# Antibody replacements against the CASP8 and FADD-like apoptosis regulator

The target is the DED domain of the CASP8 and FADD-like apoptosis regulator from Pongo abelii.

Target sequence: DYRVLMAEIGEDLDKSDVSSLIFLMKDYMGRGKISKEKSFLDLVVELEKLNLVAPDQLDLLEKCLKNIHRIDLKTKIQK

Starting antibody Fv, with heavy (HC) and light (LC) chains each numbered sequentially: VH: QITLKESGPTLVKPTQTLTLTCTFSGFSLSDGVGVVSWIRQPPGKALEWLASISAKDREIYNPSLKSRLTVTKDTSKNQVVLTMTNMDPVDTATYYCARETLEGLEYWGQGTLVTVSS VL: DIQMTQSPSSLSTSVGDRVTITCRASQDIRKDLAWYQQKPGKAPKLLIYDASKLASGVASRFSGSGSGTDFTFTISSLQPEDVATYFCQQDYDEAETFGQGTKLEIK

Predicted starting complex, target first:
């Protein structure tokens, strides 16, 4: 289930991981800026609003997770 | 403007340890994002990825070479350092550092040829 | 380890011709494949990522397709400046493996 998967990923990410993800996604989000203090799930909601993340569209998230060297979480999404 | 440059010895004797430094500008690893990778290319042969280090100090190594490699960074100097032990003539190659973005290995240094011979 | 096999190993064709290079992965890598161009004495240049997406600043005559294990790189109309060696690279696991390369020459 997509929502369960996002929640599980969010629990495995630390605060600095989430800040790094937000930084990486700034160029894609443009005017939809979000605070560095927001949760991973808040980030997912913002990306869904921008049509950058969906249950069948997870490639941006996968690339970002790889770029912070959370390949374990990237692989979890790919299954 | 993002640039990267490799520096270090161009001649190394067999069994010695190679230390290469990648100095970059136009971005910082202190911002908590970014990946710098080391890739080598023996003359006339394929590219071989060696190691990568993220802004979060997560290091990933080529499994076939892992026992010989160490990658570190010095964020204050905008440098990443590769150490490769027990050099052999087969390790003769051009060594590149590159910055990985969400597109891939987008920014590369010019490379430095390291020759391993007696 | 994921192995990447390119074909052909070399190719000689004419300006204006359509060029096709293939890359096969030893296992399913979904669309996590990139294509690089390397001219003699220069570092590689990223052309295509995610199998089919054009990298920033890259000419539109370059394209890619495929998923899973079989991937294709295409130059729609060969230009003289496209003489180079082309490499595929898997981006699926941490071991980021490159193909052996395809040397492209003009007749």
């Amino acid at each position: 289930d997509y929502r369960v998967l996002m929640a599980e990923i969010g629990e495995d990410l630390d605060k600095s991981d989430v800040s790094s993800l937000i930084f990486l996604m700034k160029d894609y989000m443009g005017r939809g800026k979000i605070s560095k203090e927001k949760s991973f799930l808040d980030l997912v909601v913002e990306l869904e609003k921008l049509n950058l993340v969906a249950p069948d569209q997870l490639d941006l998230l996968e690339k970002c997770l790889k770029n912070i060297h959370r390949i374990d979480l990237k692989t979890k999404i790919q299954k | 403007q993002i640039t990267l440059k490799e520096s270090g010895p161009t001649l190394v004797k067999p069994t010695q340890t190679l230390t290469l430094t990648c100095t970059f500008s136009g971005f910082s690893l202190s911002d908590g994002v970014g990946v710098v990778s080391w890739i080598r290319q023996p003359p006339g042969k394929a590219l071989e990825w060696l190691a990568s280090i993220s802004a979060k100090d997560r290091e990933i190594y080529n499994p076939s070479l892992k026992s010989r490699l160490t990658v570190t960074k010095d964020t204050s100097k905008n440098q990443v350092v590769l150490t490769m032990t027990n050099m052999d003539p087969v390790d003769t190659a051009t060594y590149y550092c590159a910055r990985e973005t969400l597109e891939g290995l987008e920014y590369w240094g010019q490379g430095t040829l390291v020759t391993v011979s007696s | 380890d994921i192995q990447m096999t390119q074909s052909p190993s070399s190719l000689s064709t004419s300006v204006g011709d359509r060029v096709t290079i293939t890359c096969r992965a030893s296992q399913d890598i979904r669309k996590d494949l990139a294509w690089y161009q390397q001219k003699p004495g220069k570092a590689p240049k990223l052309l295509i990522y995610d199998a089919s997406k054009l990298a920033s600043g890259v000419a539109s005559r370059f394209s890619g397709s495929g998923s899973g294990t079989d991937f294709t790189f295409t130059i729609s109309s060969l230009q003289p400046e496209d003489v180079a060696t082309y490499f595929c690279q898997q981006d699926y696991d941490e071991a980021e493996t490159f193909g052996q390369g395809t040397k492209l020459e003009i007749k």

All structures and binding outcomes here are computed predictions, not experimental measurements.

## HC S54->N

What does asparagine do at this CDR-H2 position?

Prediction: The modelled interface is about as good as before. Asparagine keeps serine's contact with target H69 and adds a hydrogen bond to the target's I68 backbone. Losses elsewhere, including LC D32's salt bridge to target K74, may offset that. The starting antibody remains the working design.

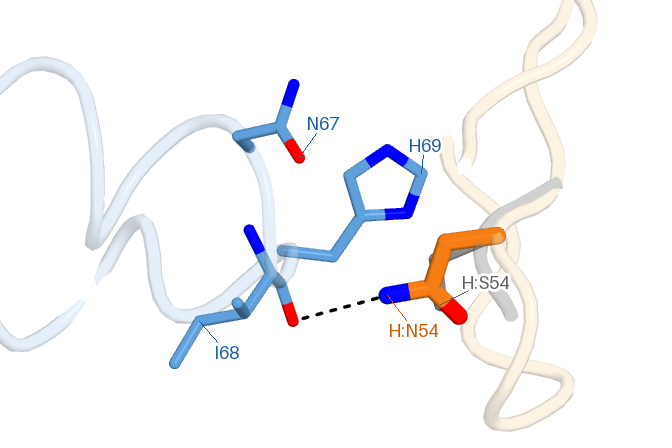
HC S54->N near target N67, I68 and H69, with the old side chain gray, the new orange and target residues blue. These views use one predicted model apiece and draw its polar contacts as dashes; the discussion ignores those that don't recur across predictions.

## HC S52->Q, LC K31->N and LC Y92->Q

How do these amide side chains fare together?

Prediction: The design is less likely to bind, by the model, and cannot be placed reliably. Previously, HC S52 and LC K31 only grazed the target, while LC Y92 lay against target Q78. Losing that ring may matter, but its effect is not isolated.

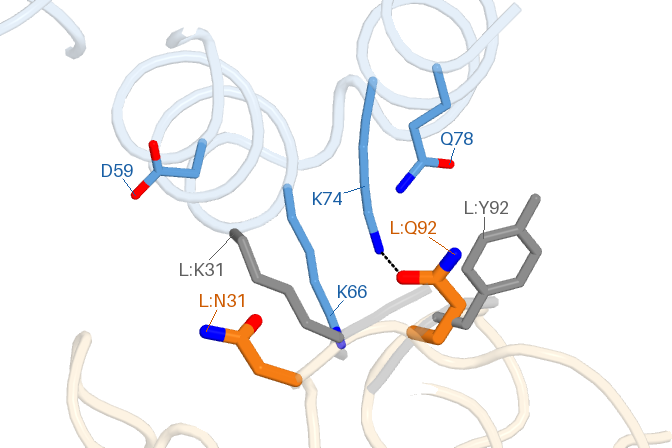
LC Y92->Q and K31->N with target D59, K66, K74 and Q78.

## HC V35->A and HC I60->L

What comes of reshaping these nonpolar residues in CDR-H1 and CDR-H2?

Prediction: The modelled interface improves slightly, and this becomes the working design. Both positions still meet target H69, though alanine gives up target N67 and leucine target I71. HC G34 gains a backbone hydrogen bond to target N67, perhaps because the loop can settle closer.

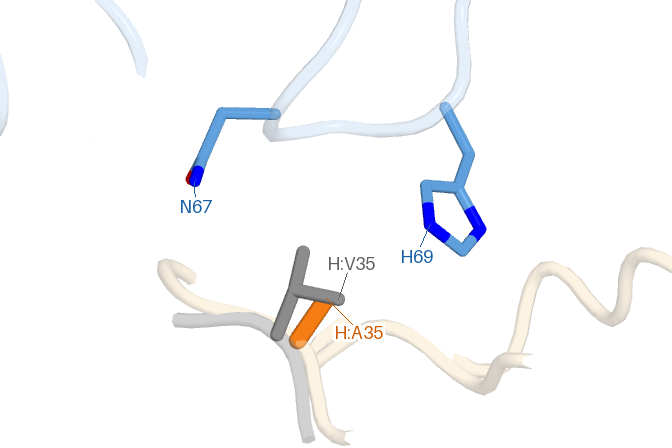
HC V35->A beside target N67 and H69.

## HC L60->N and LC D32->Q

What if neutral amides replace a leucine and an aspartate?

Prediction: A weaker binder is expected. Asparagine trades nonpolar contact with target H69 for a hydrogen bond. Glutamine hydrogen-bonds to target E62, K74 and Q78, relieving repulsion from E62 but surrendering the K74 salt bridge. HC K56 also loses its bridge to target D17, so the new bonds may not repay what is lost.

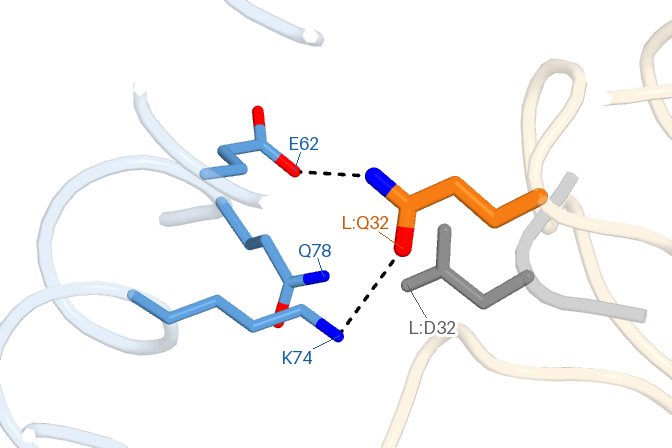
LC D32->Q among target E62, K74 and Q78.

## LC K31->D, LC E94->Y and LC E96->L

How does altering these light-chain charges affect the complex?

Prediction: Expected binding hardly changes, and the working design stays. In CDR-L3, tyrosine rests against target I71, which glutamate only brushed, while leucine forfeits a salt bridge to target K66. These effects may cancel. Position 31 goes from marginal contact to nothing steady.

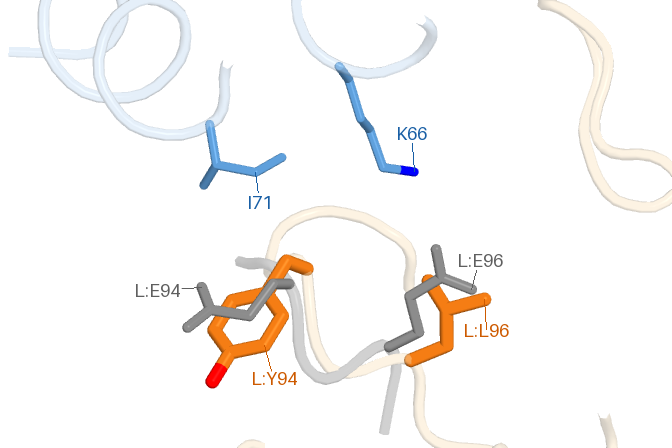
LC E94->Y and E96->L with target K66 and I71.

## HC G34->T

What follows from giving this CDR-H1 glycine a side chain?

Prediction: Threonine is predicted to destabilize the complex, and its placement is uncertain. Glycine's backbone bonded to target N67, and a branched residue may not fit the space or loop shape that bond needs.

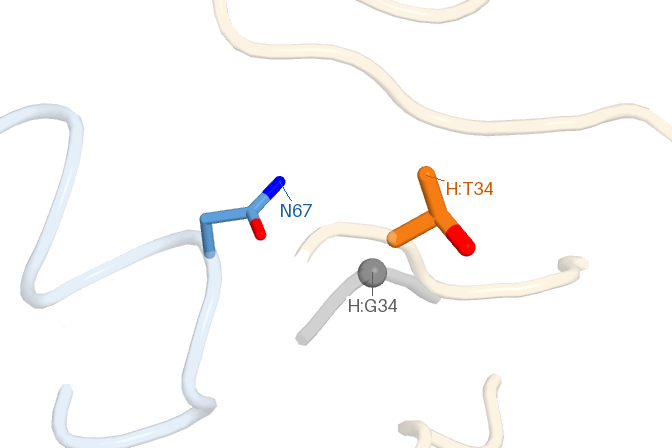
HC G34->T next to target N67.

## LC D32->E

Does a longer acid in CDR-L1 make a difference?

Prediction: The design is about equally likely to bind, by the model, and is not kept. Glutamate reproduces aspartate's salt bridge to target K74 and hydrogen bond to target Q78, and still sits near the target's negative E62.

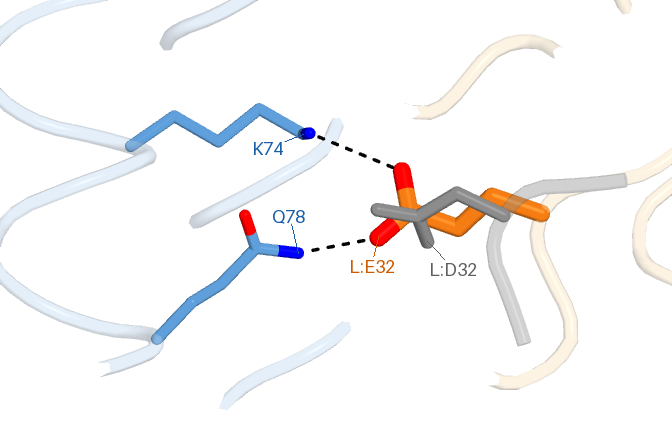
LC D32->E with target K74 and Q78.

## HC G32->H

How does a ring suit this CDR-H1 position?

Prediction: Computed stability stays roughly level, so glycine remains. Histidine exchanges a backbone hydrogen bond to target S20 for contact with target F23. Meanwhile HC V33 loses target S20, F23 and L24, suggesting that the neighbors compete for one patch.

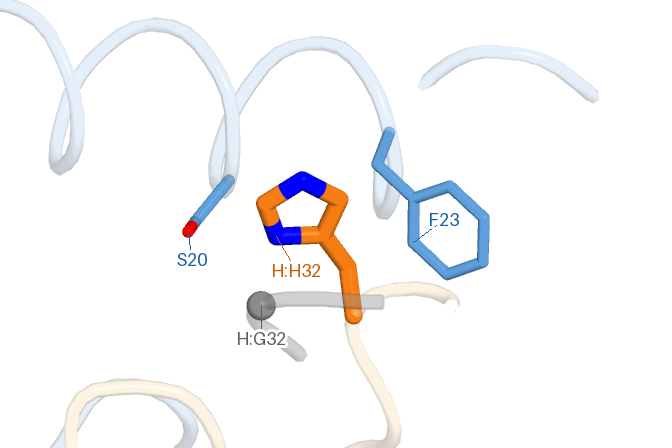
HC G32->H near target S20 and F23.

## HC V33->N, HC I53->T and HC L60->Q

What happens when these hydrophobic residues turn polar?

Prediction: The modelled interface deteriorates sharply, leaving no dependable arrangement. Valine had covered target S20, F23 and L24, leucine had leaned on target H69, and isoleucine had skimmed it. Lost nonpolar contact or loop support could be responsible, but no single replacement can be blamed.

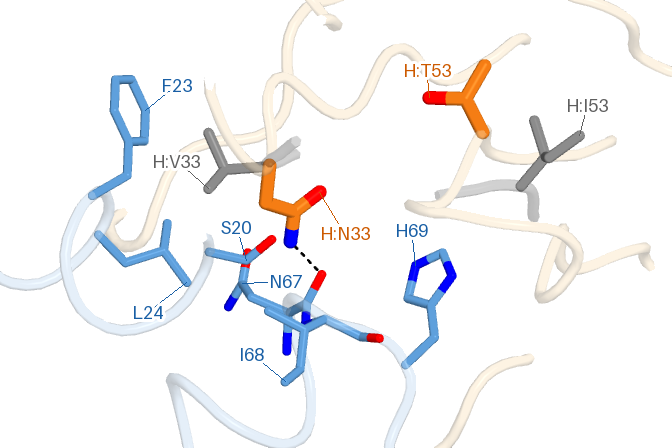
HC V33->N and I53->T with target S20, F23, L24, N67, I68 and H69.

## HC S54->N and HC R58->F

How does CDR-H2 respond to asparagine paired with phenylalanine?

Prediction: This is expected to be a far weaker binder, with uncertain geometry. Arginine had formed a salt bridge to target D17 and a hydrogen bond to the target's I68 backbone, and phenylalanine's side chain can make neither. Since HC S54->N alone was neutral earlier, losing arginine is the likelier cause.

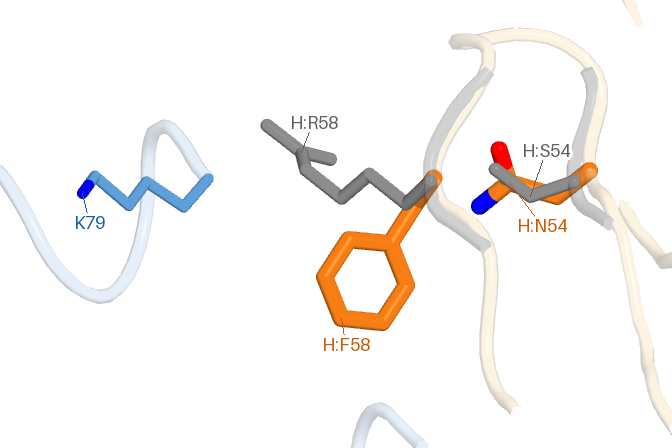
HC R58->F and S54->N with target K79, the old binder overlaid on the new pose.

## LC E94->Y

What does this tyrosine do by itself?

Prediction: It is predicted to stabilize the complex and joins the working design. The ring lies against target I71, a nonpolar side chain that glutamate scarcely reached, and HC L60 now meets I71 too. The gain comes although LC D32 loses its bonds to target K74 and Q78. This suggests that the accompanying replacements masked tyrosine's benefit earlier.

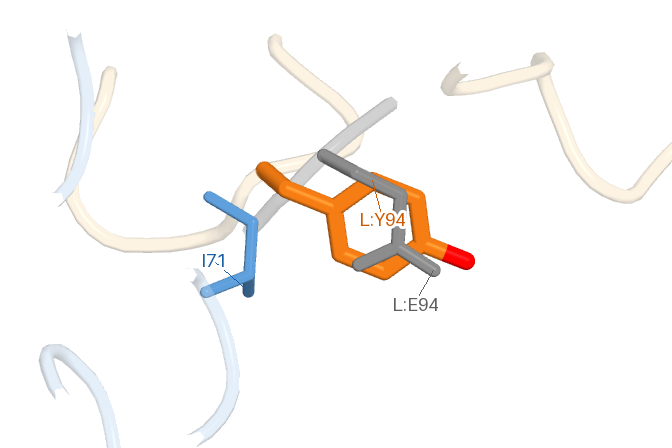
LC E94->Y beside target I71.

## HC V33->N, HC S54->N and HC E106->D

What results from a replacement in each heavy-chain loop?

Prediction: By the model, binding becomes less likely. HC N33 keeps target F23 but loses target S20 and L24, and HC G34 loses its bond to target N67. HC N54 again bonds to the target's I68 backbone, while position 106 has no lasting contact either way. Poorer coverage of the hydrophobic patch is a plausible cause.

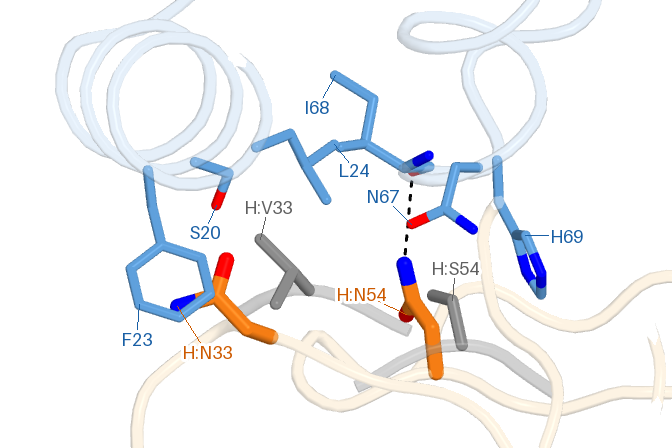
HC V33->N and S54->N with target S20, F23, L24, N67, I68 and H69.

## HC V33->G, HC L60->V and HC T101->M

What if two side chains shrink while one in CDR-H3 grows?

Prediction: A stronger binder is expected, and all three replacements carry forward. Glycine largely withdraws from target F23 and L24, and methionine covers them, whereas threonine only grazed target N67. HC L102 also reaches target L24, and HC V60 keeps target H69 but loses I71. CDR-H3 appears to take over the hydrophobic patch, though the credit cannot be divided.

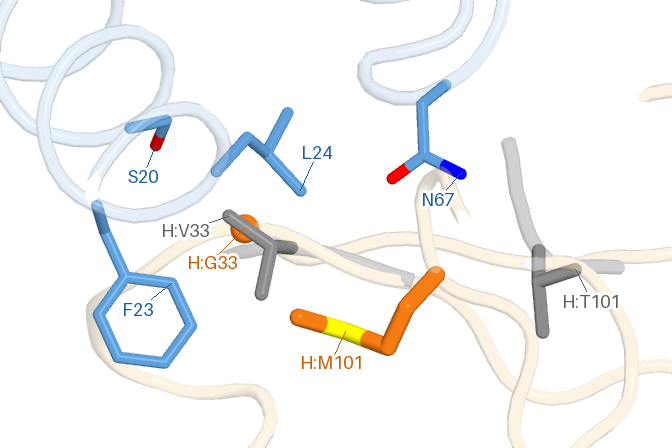
HC V33->G and T101->M with target S20, F23, L24 and N67.

## HC I53->H

How does histidine fare at this CDR-H2 position?

Prediction: The model finds binding far less likely and settles on no trustworthy structure. Isoleucine's faint contact with target H69 does not explain so large an effect. It may instead support the loop's shape.

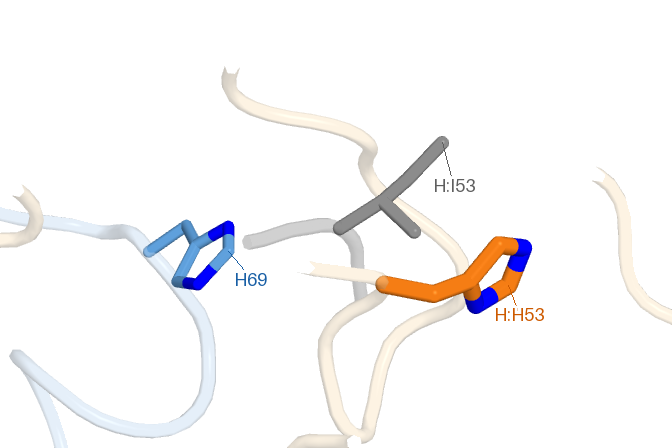
HC I53->H near target H69.

## LC D91->Q

What is the effect of exchanging this CDR-L3 acid for an amide?

Prediction: A slight improvement in the modelled interface makes this the working design. Aspartate's salt bridge, by now with target K63, gives way to a hydrogen bond from glutamine's backbone to target K66. HC E100 also loses its bridge to K66, so the contacts do not readily explain the gain.

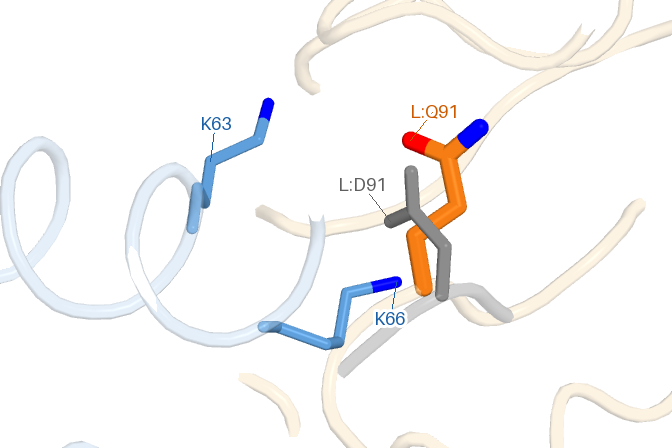
LC D91->Q with target K63 and K66.

## HC R58->Y

How does a hydroxyl-bearing ring compare with arginine?

Prediction: Tyrosine is predicted to destabilize the complex greatly. It keeps contact with target H69 and R70, but the salt bridge to target D17 becomes a hydrogen bond, and the bond to the target's I68 backbone disappears. Those interactions apparently outweigh any repulsion between arginine and target R70.

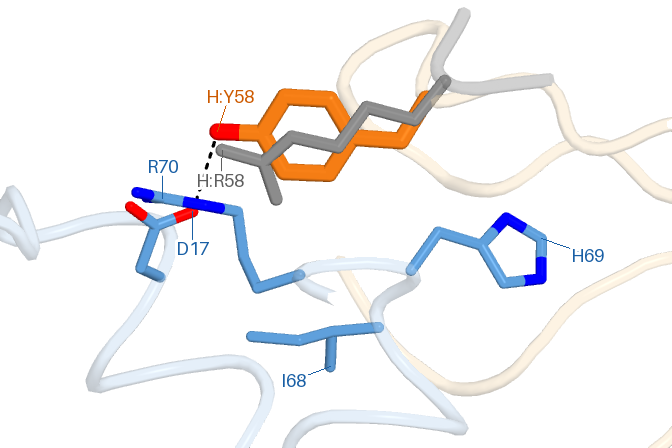
HC R58->Y among target D17, I68, H69 and R70.

## HC M101->H

What does histidine do in methionine's place in CDR-H3?

Prediction: The modelled interface deteriorates. Histidine leaves target F23 and L24 and only brushes target D27 and N67. Its rigid, polar ring probably suits the patch less well than flexible, nonpolar methionine.

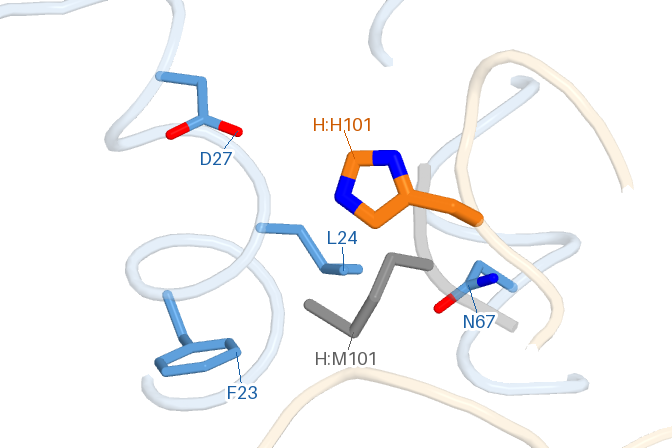
HC M101->H with target F23, L24, D27 and N67.

## HC M101->Q

What about glutamine, which resembles methionine in length?

Prediction: The design is expected to bind more weakly, so methionine stays. Glutamine hardly reaches target F23 and N67 and loses target L24, suggesting that this position needs hydrophobicity as well as reach.

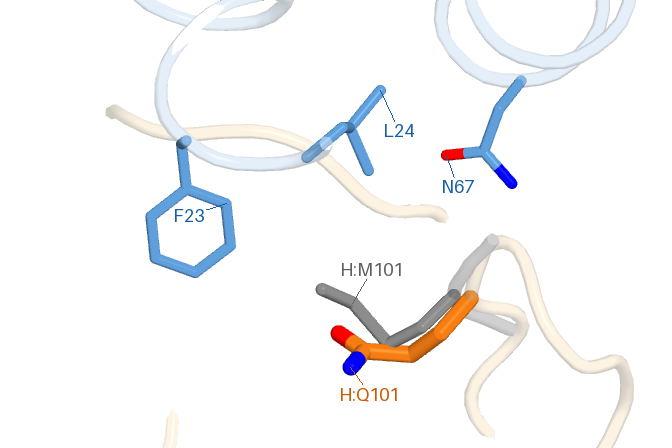
HC M101->Q with target F23, L24 and N67.

## The final design

The best design carries HC V33->G, V35->A, I60->V (by way of leucine) and T101->M, with LC D91->Q and E94->Y. By the model, it is far more likely to bind than the start, and its interface is predicted with moderate confidence.

Final sequence: VH: QITLKESGPTLVKPTQTLTLTCTFSGFSLSDGGGAVSWIRQPPGKALEWLASISAKDREVYNPSLKSRLTVTKDTSKNQVVLTMTNMDPVDTATYYCAREMLEGLEYWGQGTLVTVSS VL: DIQMTQSPSSLSTSVGDRVTITCRASQDIRKDLAWYQQKPGKAPKLLIYDASKLASGVASRFSGSGSGTDFTFTISSLQPEDVATYFCQQQYDYAETFGQGTKLEIK

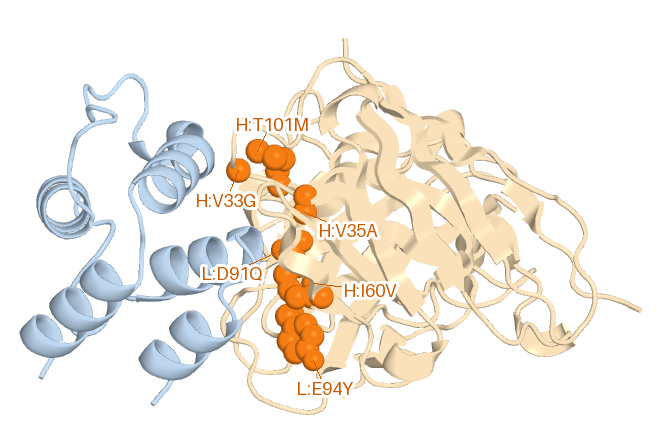
The whole final complex, with the target pale blue, the binder pale orange and side chains that differ from the start as orange spheres.

## What this target wants from a binder

The predictions favor nonpolar cover for the target's hydrophobic surfaces: HC M101 on target F23 and L24, HC L102 against target L24, Y28 and C64, and LC Y94 on target I71. Near target H69, they favor an aliphatic residue at HC 60, although that position changes only in combinations.

Among charged residues, the clearest preference is arginine at HC 58, linking target D17 and the I68 backbone. The final model also pairs HC K56 with target D14 and D17, LC R30 with target E62, LC D50 with target K63, and LC E96 with target K66, though none is varied alone.

The predictions disfavor aromatic rings at HC 58, polar residues at HC 101, histidine at HC 53 and threonine at HC 34. An added hydrogen bond does not by itself promise better predicted binding, and a residue with little target contact is not necessarily safe to replace.